A nanobody against a Thorarchaeota AsnC/Lrp ligand-binding domain protein

The target was an AsnC/Lrp ligand-binding domain-containing transcription regulator from a Thorarchaeota archaeon, possibly just one domain of it. All structures and binding outcomes here were predicted by computer, not measured.

Target sequence: MIVVKIFLTIKVEPNYTDTVLSQLRSFKEVSQTCLVDRGCYDIIAIIDVESFEDYRVFSVDTLAKLSHLEDYTSFITLGV

Starting nanobody: QVQLQESGGGLVQAGGSLRLSCAASGIPLSLARGAWYRQTPGKQRERIAIILRDGTTDYVDSVKGRFTISRDDAKNTMYLQMNSLIPEDTAVYYCNLRIFGFYRPLKFWGRGTQVTVSS

The predicted pose of the binder on its target:
């Protein structure tokens, strides 16, 4: 079965990075997270889903619940 | 085309109330995360209230208990009820919508409405 992996870069409101990181780690779709030392992004997350539609739903519904998430950009990975 | 227009600002005495409106066109508010920001000269915009798509609300401490964000999906309008106003609430108030999507969120801003609280 092919797993769709999305590389997600996230910017967080100042002082809320640990809060958003904990929220991200609670989602089943989020397989990996790391903190970023440089100022363009605060968190990098890997999203594993079974389809692009599952990721679309995650981005529209689940990410929207993160009130301290300032911005994000997603990149589709080509799974092998 | 998404457009946001704030109204309801003006001059009010301390202790008074105002209700701001943010009329949206081009997108249903039920699809968006809504927020009110305010800005005084020389300072960055501050998000003071947020309403999520599911209706959950939150506020910064300085306005909790005094301000209420709400939305009327039938009128496609978001509101900020401001009670017990103090001179420190004097600012330009902006409505903001954020649409979450596959690649990145889209962000929309109103033009702002002035609120002036006199002592």

Numbering ran sequentially along each chain, not by an antibody scheme. The binder's CDR3 lay between a target helix and strand. Its F100 rested against target V60, L63, A64 and Y72, and its F102 against target F52, Y55, R56 and I76. The backbone of binder Y103 paired with that of target S74, while binder R98 and K107 formed salt bridges with target E70 and D71, respectively.

Outside CDR3, binder R33, R47, I50 and L52 met the target around K65–S67, and binder R53 bridged to target D61. Each mutant was built on the best design so far, the incumbent, and compared with it. Edits always refer to the binder.

1. With L52Q/R53K/P105Y, the binder's predicted hold on the target loosened. In CDR3, Y105 lay along target L69–Y72 and paired backbones with Y72. In CDR2, however, Q52 left target K65 and S67, and K53 lost the bonds to target D61 and the V60 backbone. Those losses may have outweighed the gain.

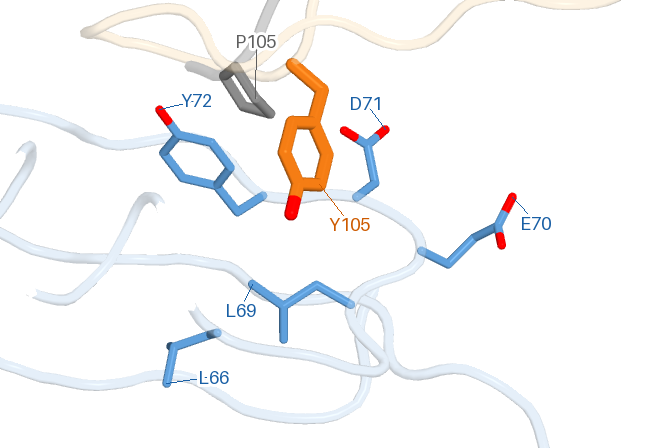
P105Y near target L69–Y72, with the old side chain in gray, the new one in orange and target residues in blue. These views use one predicted model apiece and draw its polar contacts as dashes; the discussion ignores those that don't recur across predictions.

2. The G101V/Y103K/P105V mutant was a far weaker predicted binder than the incumbent. All three edits fell in the stretch of CDR3 that had followed target D71–I76. The mutant could not be placed reliably, so its contacts offered no explanation.

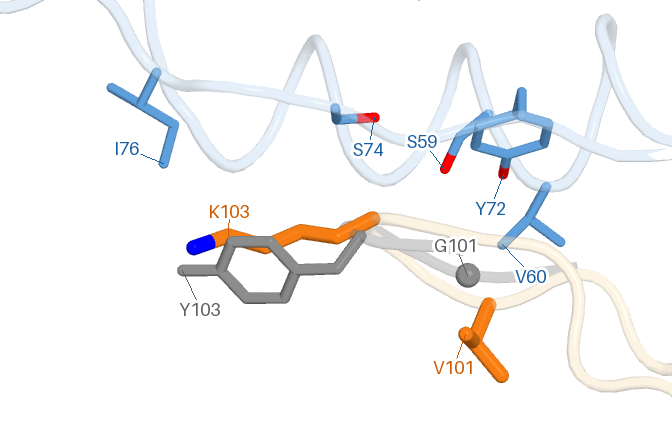
Y103K and G101V with target S59, V60, Y72, S74 and I76.

3. Judged against the incumbent, R53N/F102K/P105L greatly diminished predicted binding. No dependable complex emerged. Removing the arginine that paired with target D61 and putting a charge beside target F52, Y55 and R56 were both plausible costs.

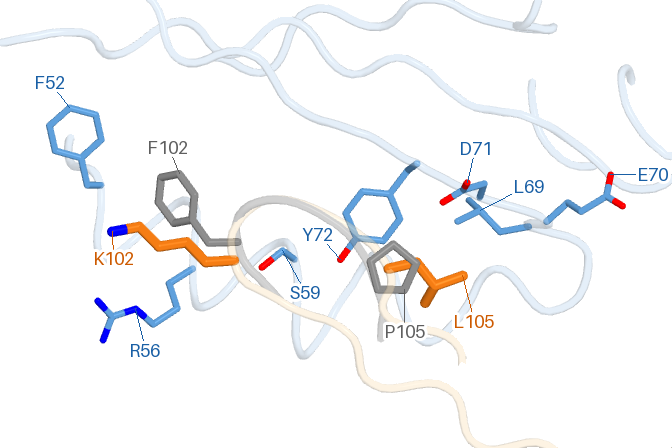
F102K and P105L with target F52, R56, S59 and L69–Y72.

4. As for R33L/R53M/P105I, it was modelled to bind much more loosely. Its position was uncertain, but neither leucine nor methionine could have replaced the arginines' side-chain hydrogen bonds to the backbone of target L66 and V60.

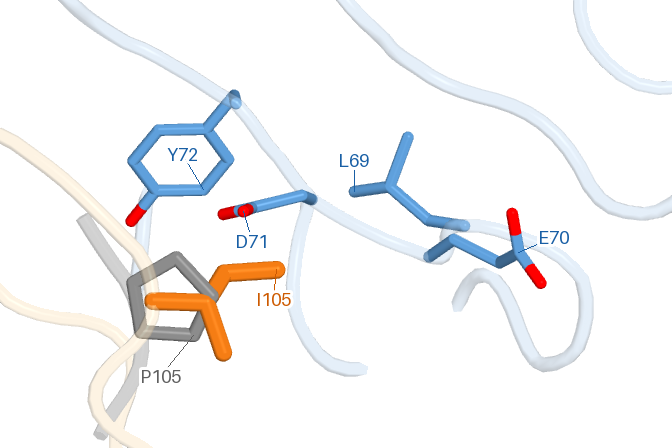
P105I beside target L69–Y72.

5. The R33N/Y103L/P105Y mutant was expected to bind far less avidly than the incumbent. The original residues had engaged target L66, S74, I76, D71 and Y72. Without a trustworthy arrangement of the new ones, the loss could not be traced to any one edit.

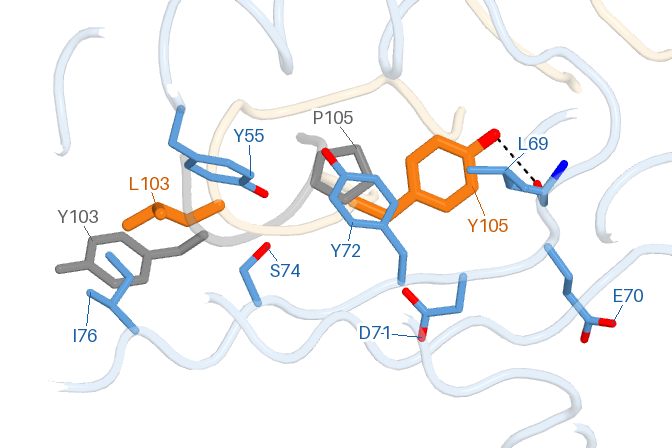
Y103L and P105Y with target Y55, L69–Y72, S74 and I76.

6. For G101T/P105L/K107H, the computed call was much worse. Threonine restricts the backbone more than glycine, and mostly neutral histidine is a poorer partner than lysine for target D71. The docking was too uncertain to show whether either mattered.

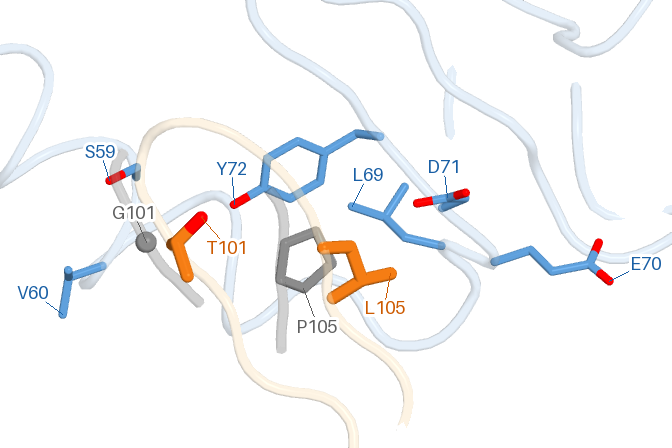
P105L and G101T with target S59, V60 and L69–Y72.

7. With R33Q, the predicted hold tightened. In CDR1, arginine had hydrogen-bonded to the backbone of target L66, and glutamine bonded to both A64 and L66. Its amide apparently suited the exposed backbone at the helix's end, even though binder R98 lost its salt bridge to target E70. This mutant became the incumbent.

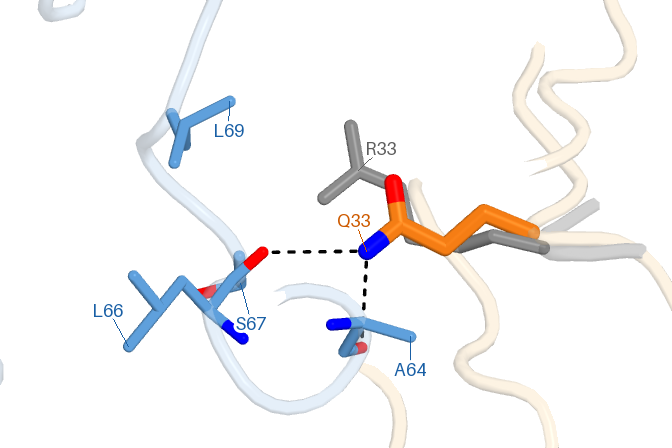
R33Q with target A64, L66, S67 and L69.

8. The D58Y/F102W/P105I mutant was a weaker predicted binder than the incumbent. Y58 leaned on target S67, W102 kept the phenylalanine's partners, and I105 added target L69 and D71. But binder F100, G101 and Y103 lost contacts with target V60, S59 and I76, respectively, suggesting that the added bulk shifted CDR3.

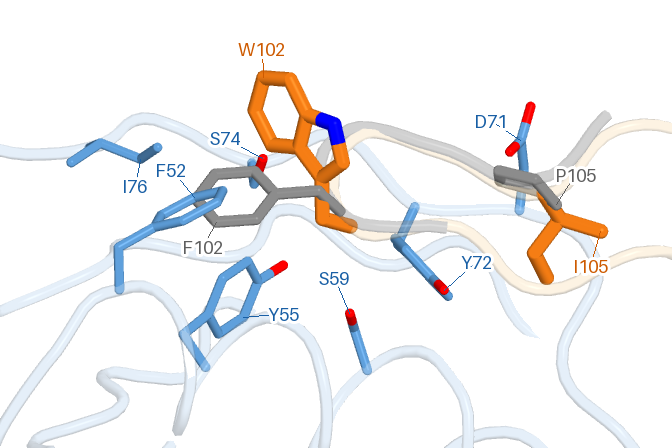
F102W and P105I with target F52, Y55, S59, D71, Y72, S74 and I76.

9. Judged against the incumbent, G101T/R104W/P105F sharply reduced predicted binding. It put large aromatics side by side, where R104 had only grazed target Y72 and T73 and P105 had rested on Y72. Crowding was possible, but the model gave no reliable complex to inspect.

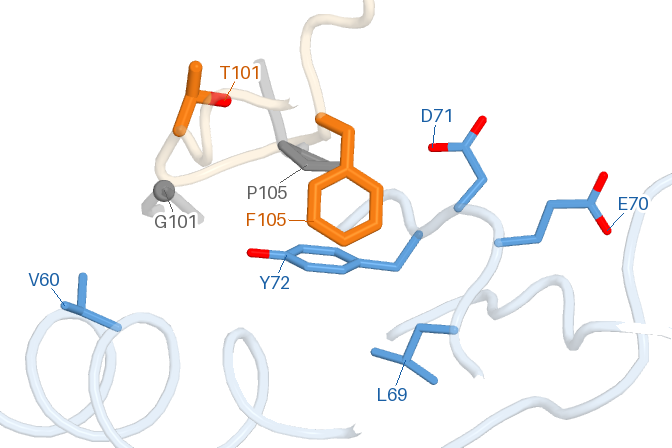
P105F and G101T with target V60 and L69–Y72.

10. As for D58E/Y103L/P105L, it was modelled to bind more tightly. The longer E58 hydrogen-bonded to target S67 and H68, which aspartate had only brushed. L103 kept the backbone pairing with target S74 and nestled against S74 and I76. L105 lay against target D71 and Y72 and paired backbones with Y72, helped presumably by the amide hydrogen that proline lacks. No edit could be credited alone, and all three joined R33Q in the incumbent.

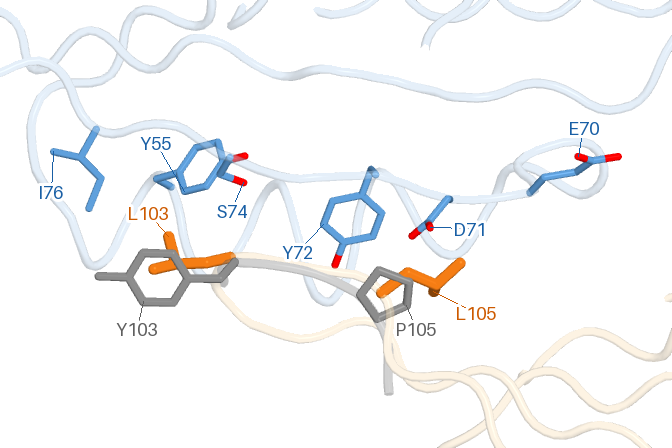
Y103L and P105L with target Y55, E70–Y72, S74 and I76.

11. The E58R/R98G/F102L mutant was expected to bind far less avidly than the incumbent. R58 touched target S67 but lost the hydrogen bonds, G98 gave up the bond to the target L69 backbone, and L102 no longer reached target Y55. Binder Q33 and I50 lost their contacts too, so the disruption seemed to spread across the interface.

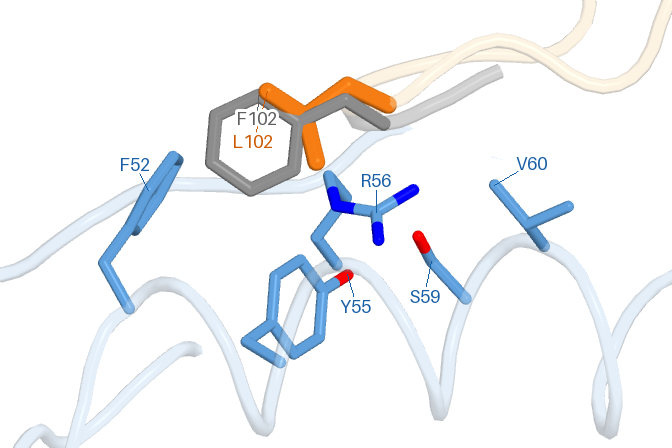
F102L with target F52, Y55, R56, S59 and V60.

12. For L103M, the computed call was no real difference. Methionine reproduced leucine's backbone bonds to target S74 and its contact with S74 and I76. Either nonpolar side chain seemed adequate, and the incumbent kept leucine.

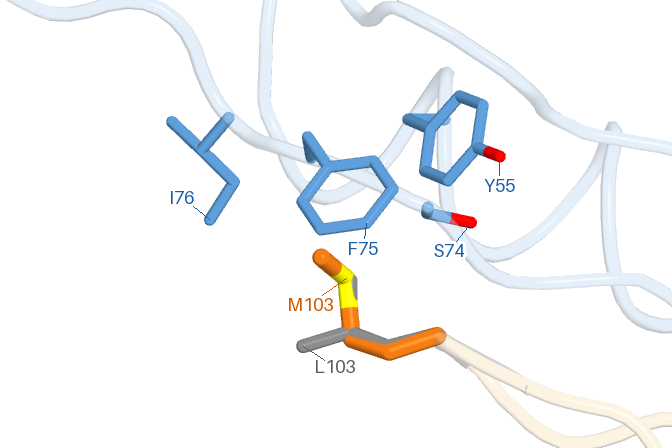
L103M with target Y55 and S74–I76.

13. With R53T/L103E/K107H, the predicted hold loosened greatly. T53 lost the bonds to target V60 and D61, and H107 lost the salt bridge to target D71. E103 kept its backbone bonds but no longer lay against target S74 and I76, perhaps because a carboxylate prefers water to isoleucine.

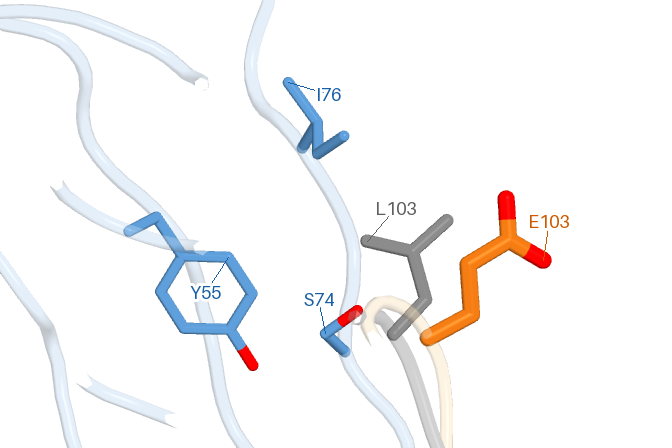
L103E with target Y55, S74 and I76.

14. The I50N mutant was a weaker predicted binder than the incumbent. In CDR2, isoleucine had sat snugly against target S67, whereas asparagine hardly reached it. With no other contact changing, nonpolar bulk appeared to serve better here than a polar group, even opposite a serine.

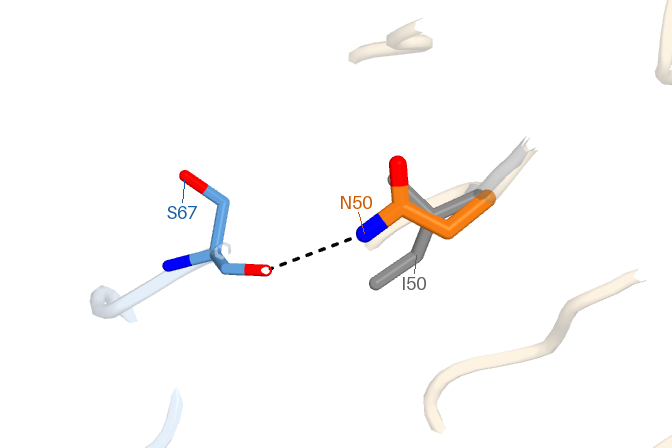
I50N beside target S67.

15. Judged against the incumbent, R98K/F102I/L103P diminished predicted binding. K98 lay against target E70 but lost the bond to the L69 backbone, and I102 lost target F52 and S59. P103 still bonded to target S74 but left I76, and binder F100 slipped off target V60. Thinner nonpolar contact may have contributed.

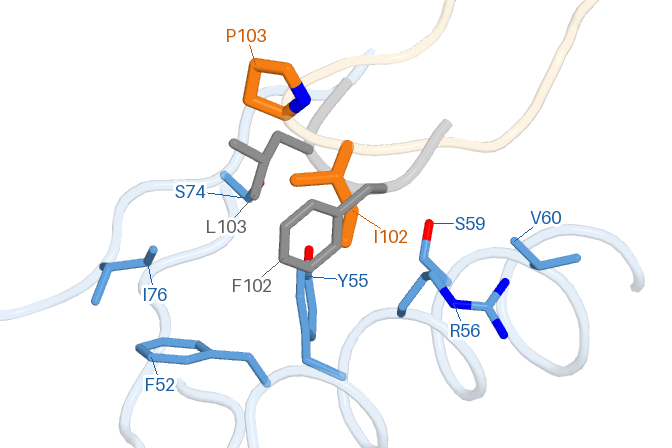
F102I and L103P with target F52, Y55, R56, S59, V60, S74 and I76.

16. As for E58D/F102Y/L103F, it was modelled to bind much more loosely. Returning to aspartate removed the bonds to target S67 and H68, while F103 kept the S74 pairing and I76 contact. Y102 hydrogen-bonded to target R56 but abandoned F52 and Y55, hinting that its hydroxyl fitted the aromatic patch poorly.

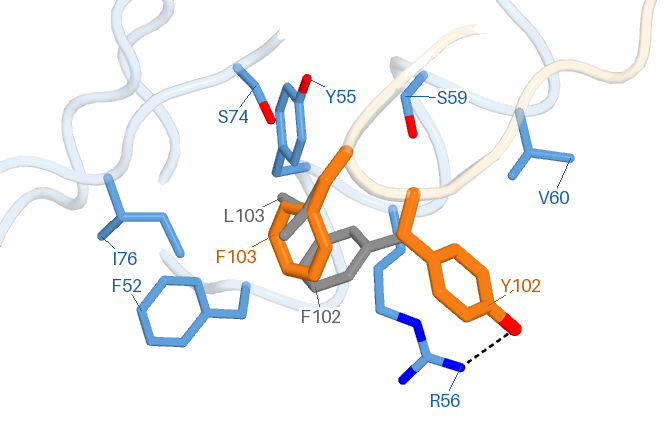
F102Y and L103F with target F52, Y55, R56, S59, V60, S74 and I76.

17. The R53H/G101M/R104I mutant was expected to bind far less avidly than the incumbent. It removed the arginine serving target V60 and D61 and enlarged the CDR3 residue bonded to target S59 and Y72. No credible placement emerged, leaving the cause unresolved.

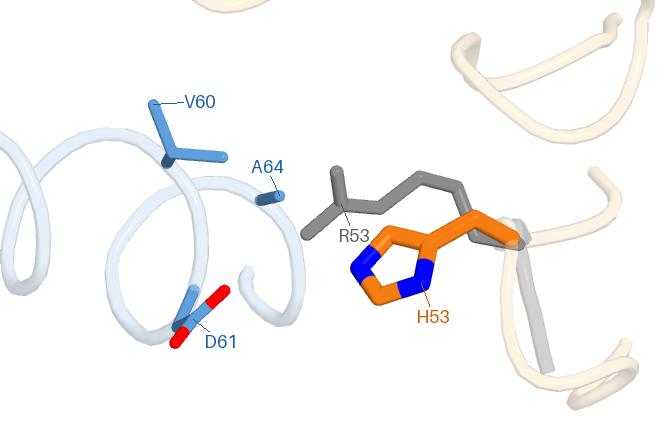
R53H with target V60, D61 and A64.

18. For G101T/F102M/K107H, the computed call was better. T101 kept the backbone bond to target Y72 but not S59. M102 still covered target F52, Y55 and R56, and its backbone bonded to Y55 and S74 instead of S59. H107 lost target D71 but kept the E70 backbone, while binder R98 regained its E70 salt bridge and L103 lost side-chain contact with target S74 and I76. Flexible methionine may have helped the loop settle, though these mixed changes did not clearly explain the gain. All three edits were kept.

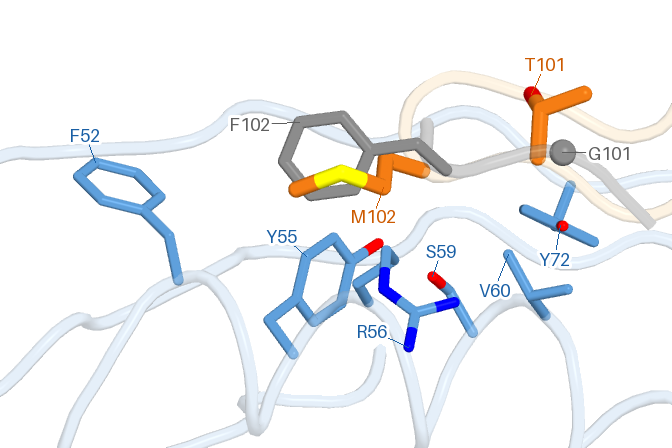
F102M and G101T with target F52, Y55, R56, S59, V60 and Y72.

The best design overall carried R33Q/D58E/G101T/F102M/Y103L/P105L/K107H. It was predicted to bind far better than the start, with a confidently modelled interface.

Final nanobody: QVQLQESGGGLVQAGGSLRLSCAASGIPLSLAQGAWYRQTPGKQRERIAIILRDGTTEYVDSVKGRFTISRDDAKNTMYLQMNSLIPEDTAVYYCNLRIFTMLRLLHFWGRGTQVTVSS

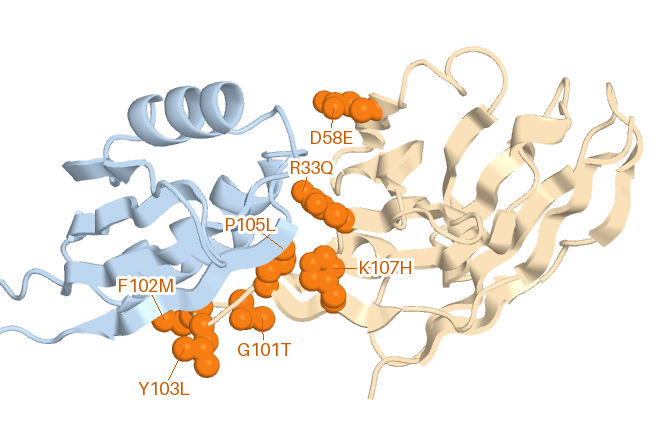
The whole final complex, with the target in pale blue, the binder in pale orange and side chains that differ from the start as orange spheres.

Against this target, the predictions favored a CDR3 that paired its backbone with target Y72 and S74 and offered nonpolar side chains to the neighboring helix. That meant the never-edited F100 against target V60, L63, A64, L69 and Y72, and methionine or phenylalanine at binder 102 against target F52, Y55 and R56. Leucine or methionine suited binder 103, and leucine suited 105. Context mattered, since G101T, Y103L, P105L and K107H each appeared in both losing and winning mutants.

Around target A64–H68, the predictions favored glutamine at binder 33 and isoleucine at 50, both tested by single edits. They also favored glutamate at 58, with less direct support. Arginines at binder 47, 53 and 98 supplied salt bridges to target E13, D61 and E70, respectively.

The predictions argued against asparagine at binder 50. They also disfavored replacing R53 or R98, placing a charge at 102 or 103, and using tyrosine or tryptophan at 102, although those edits were only ever tested alongside others.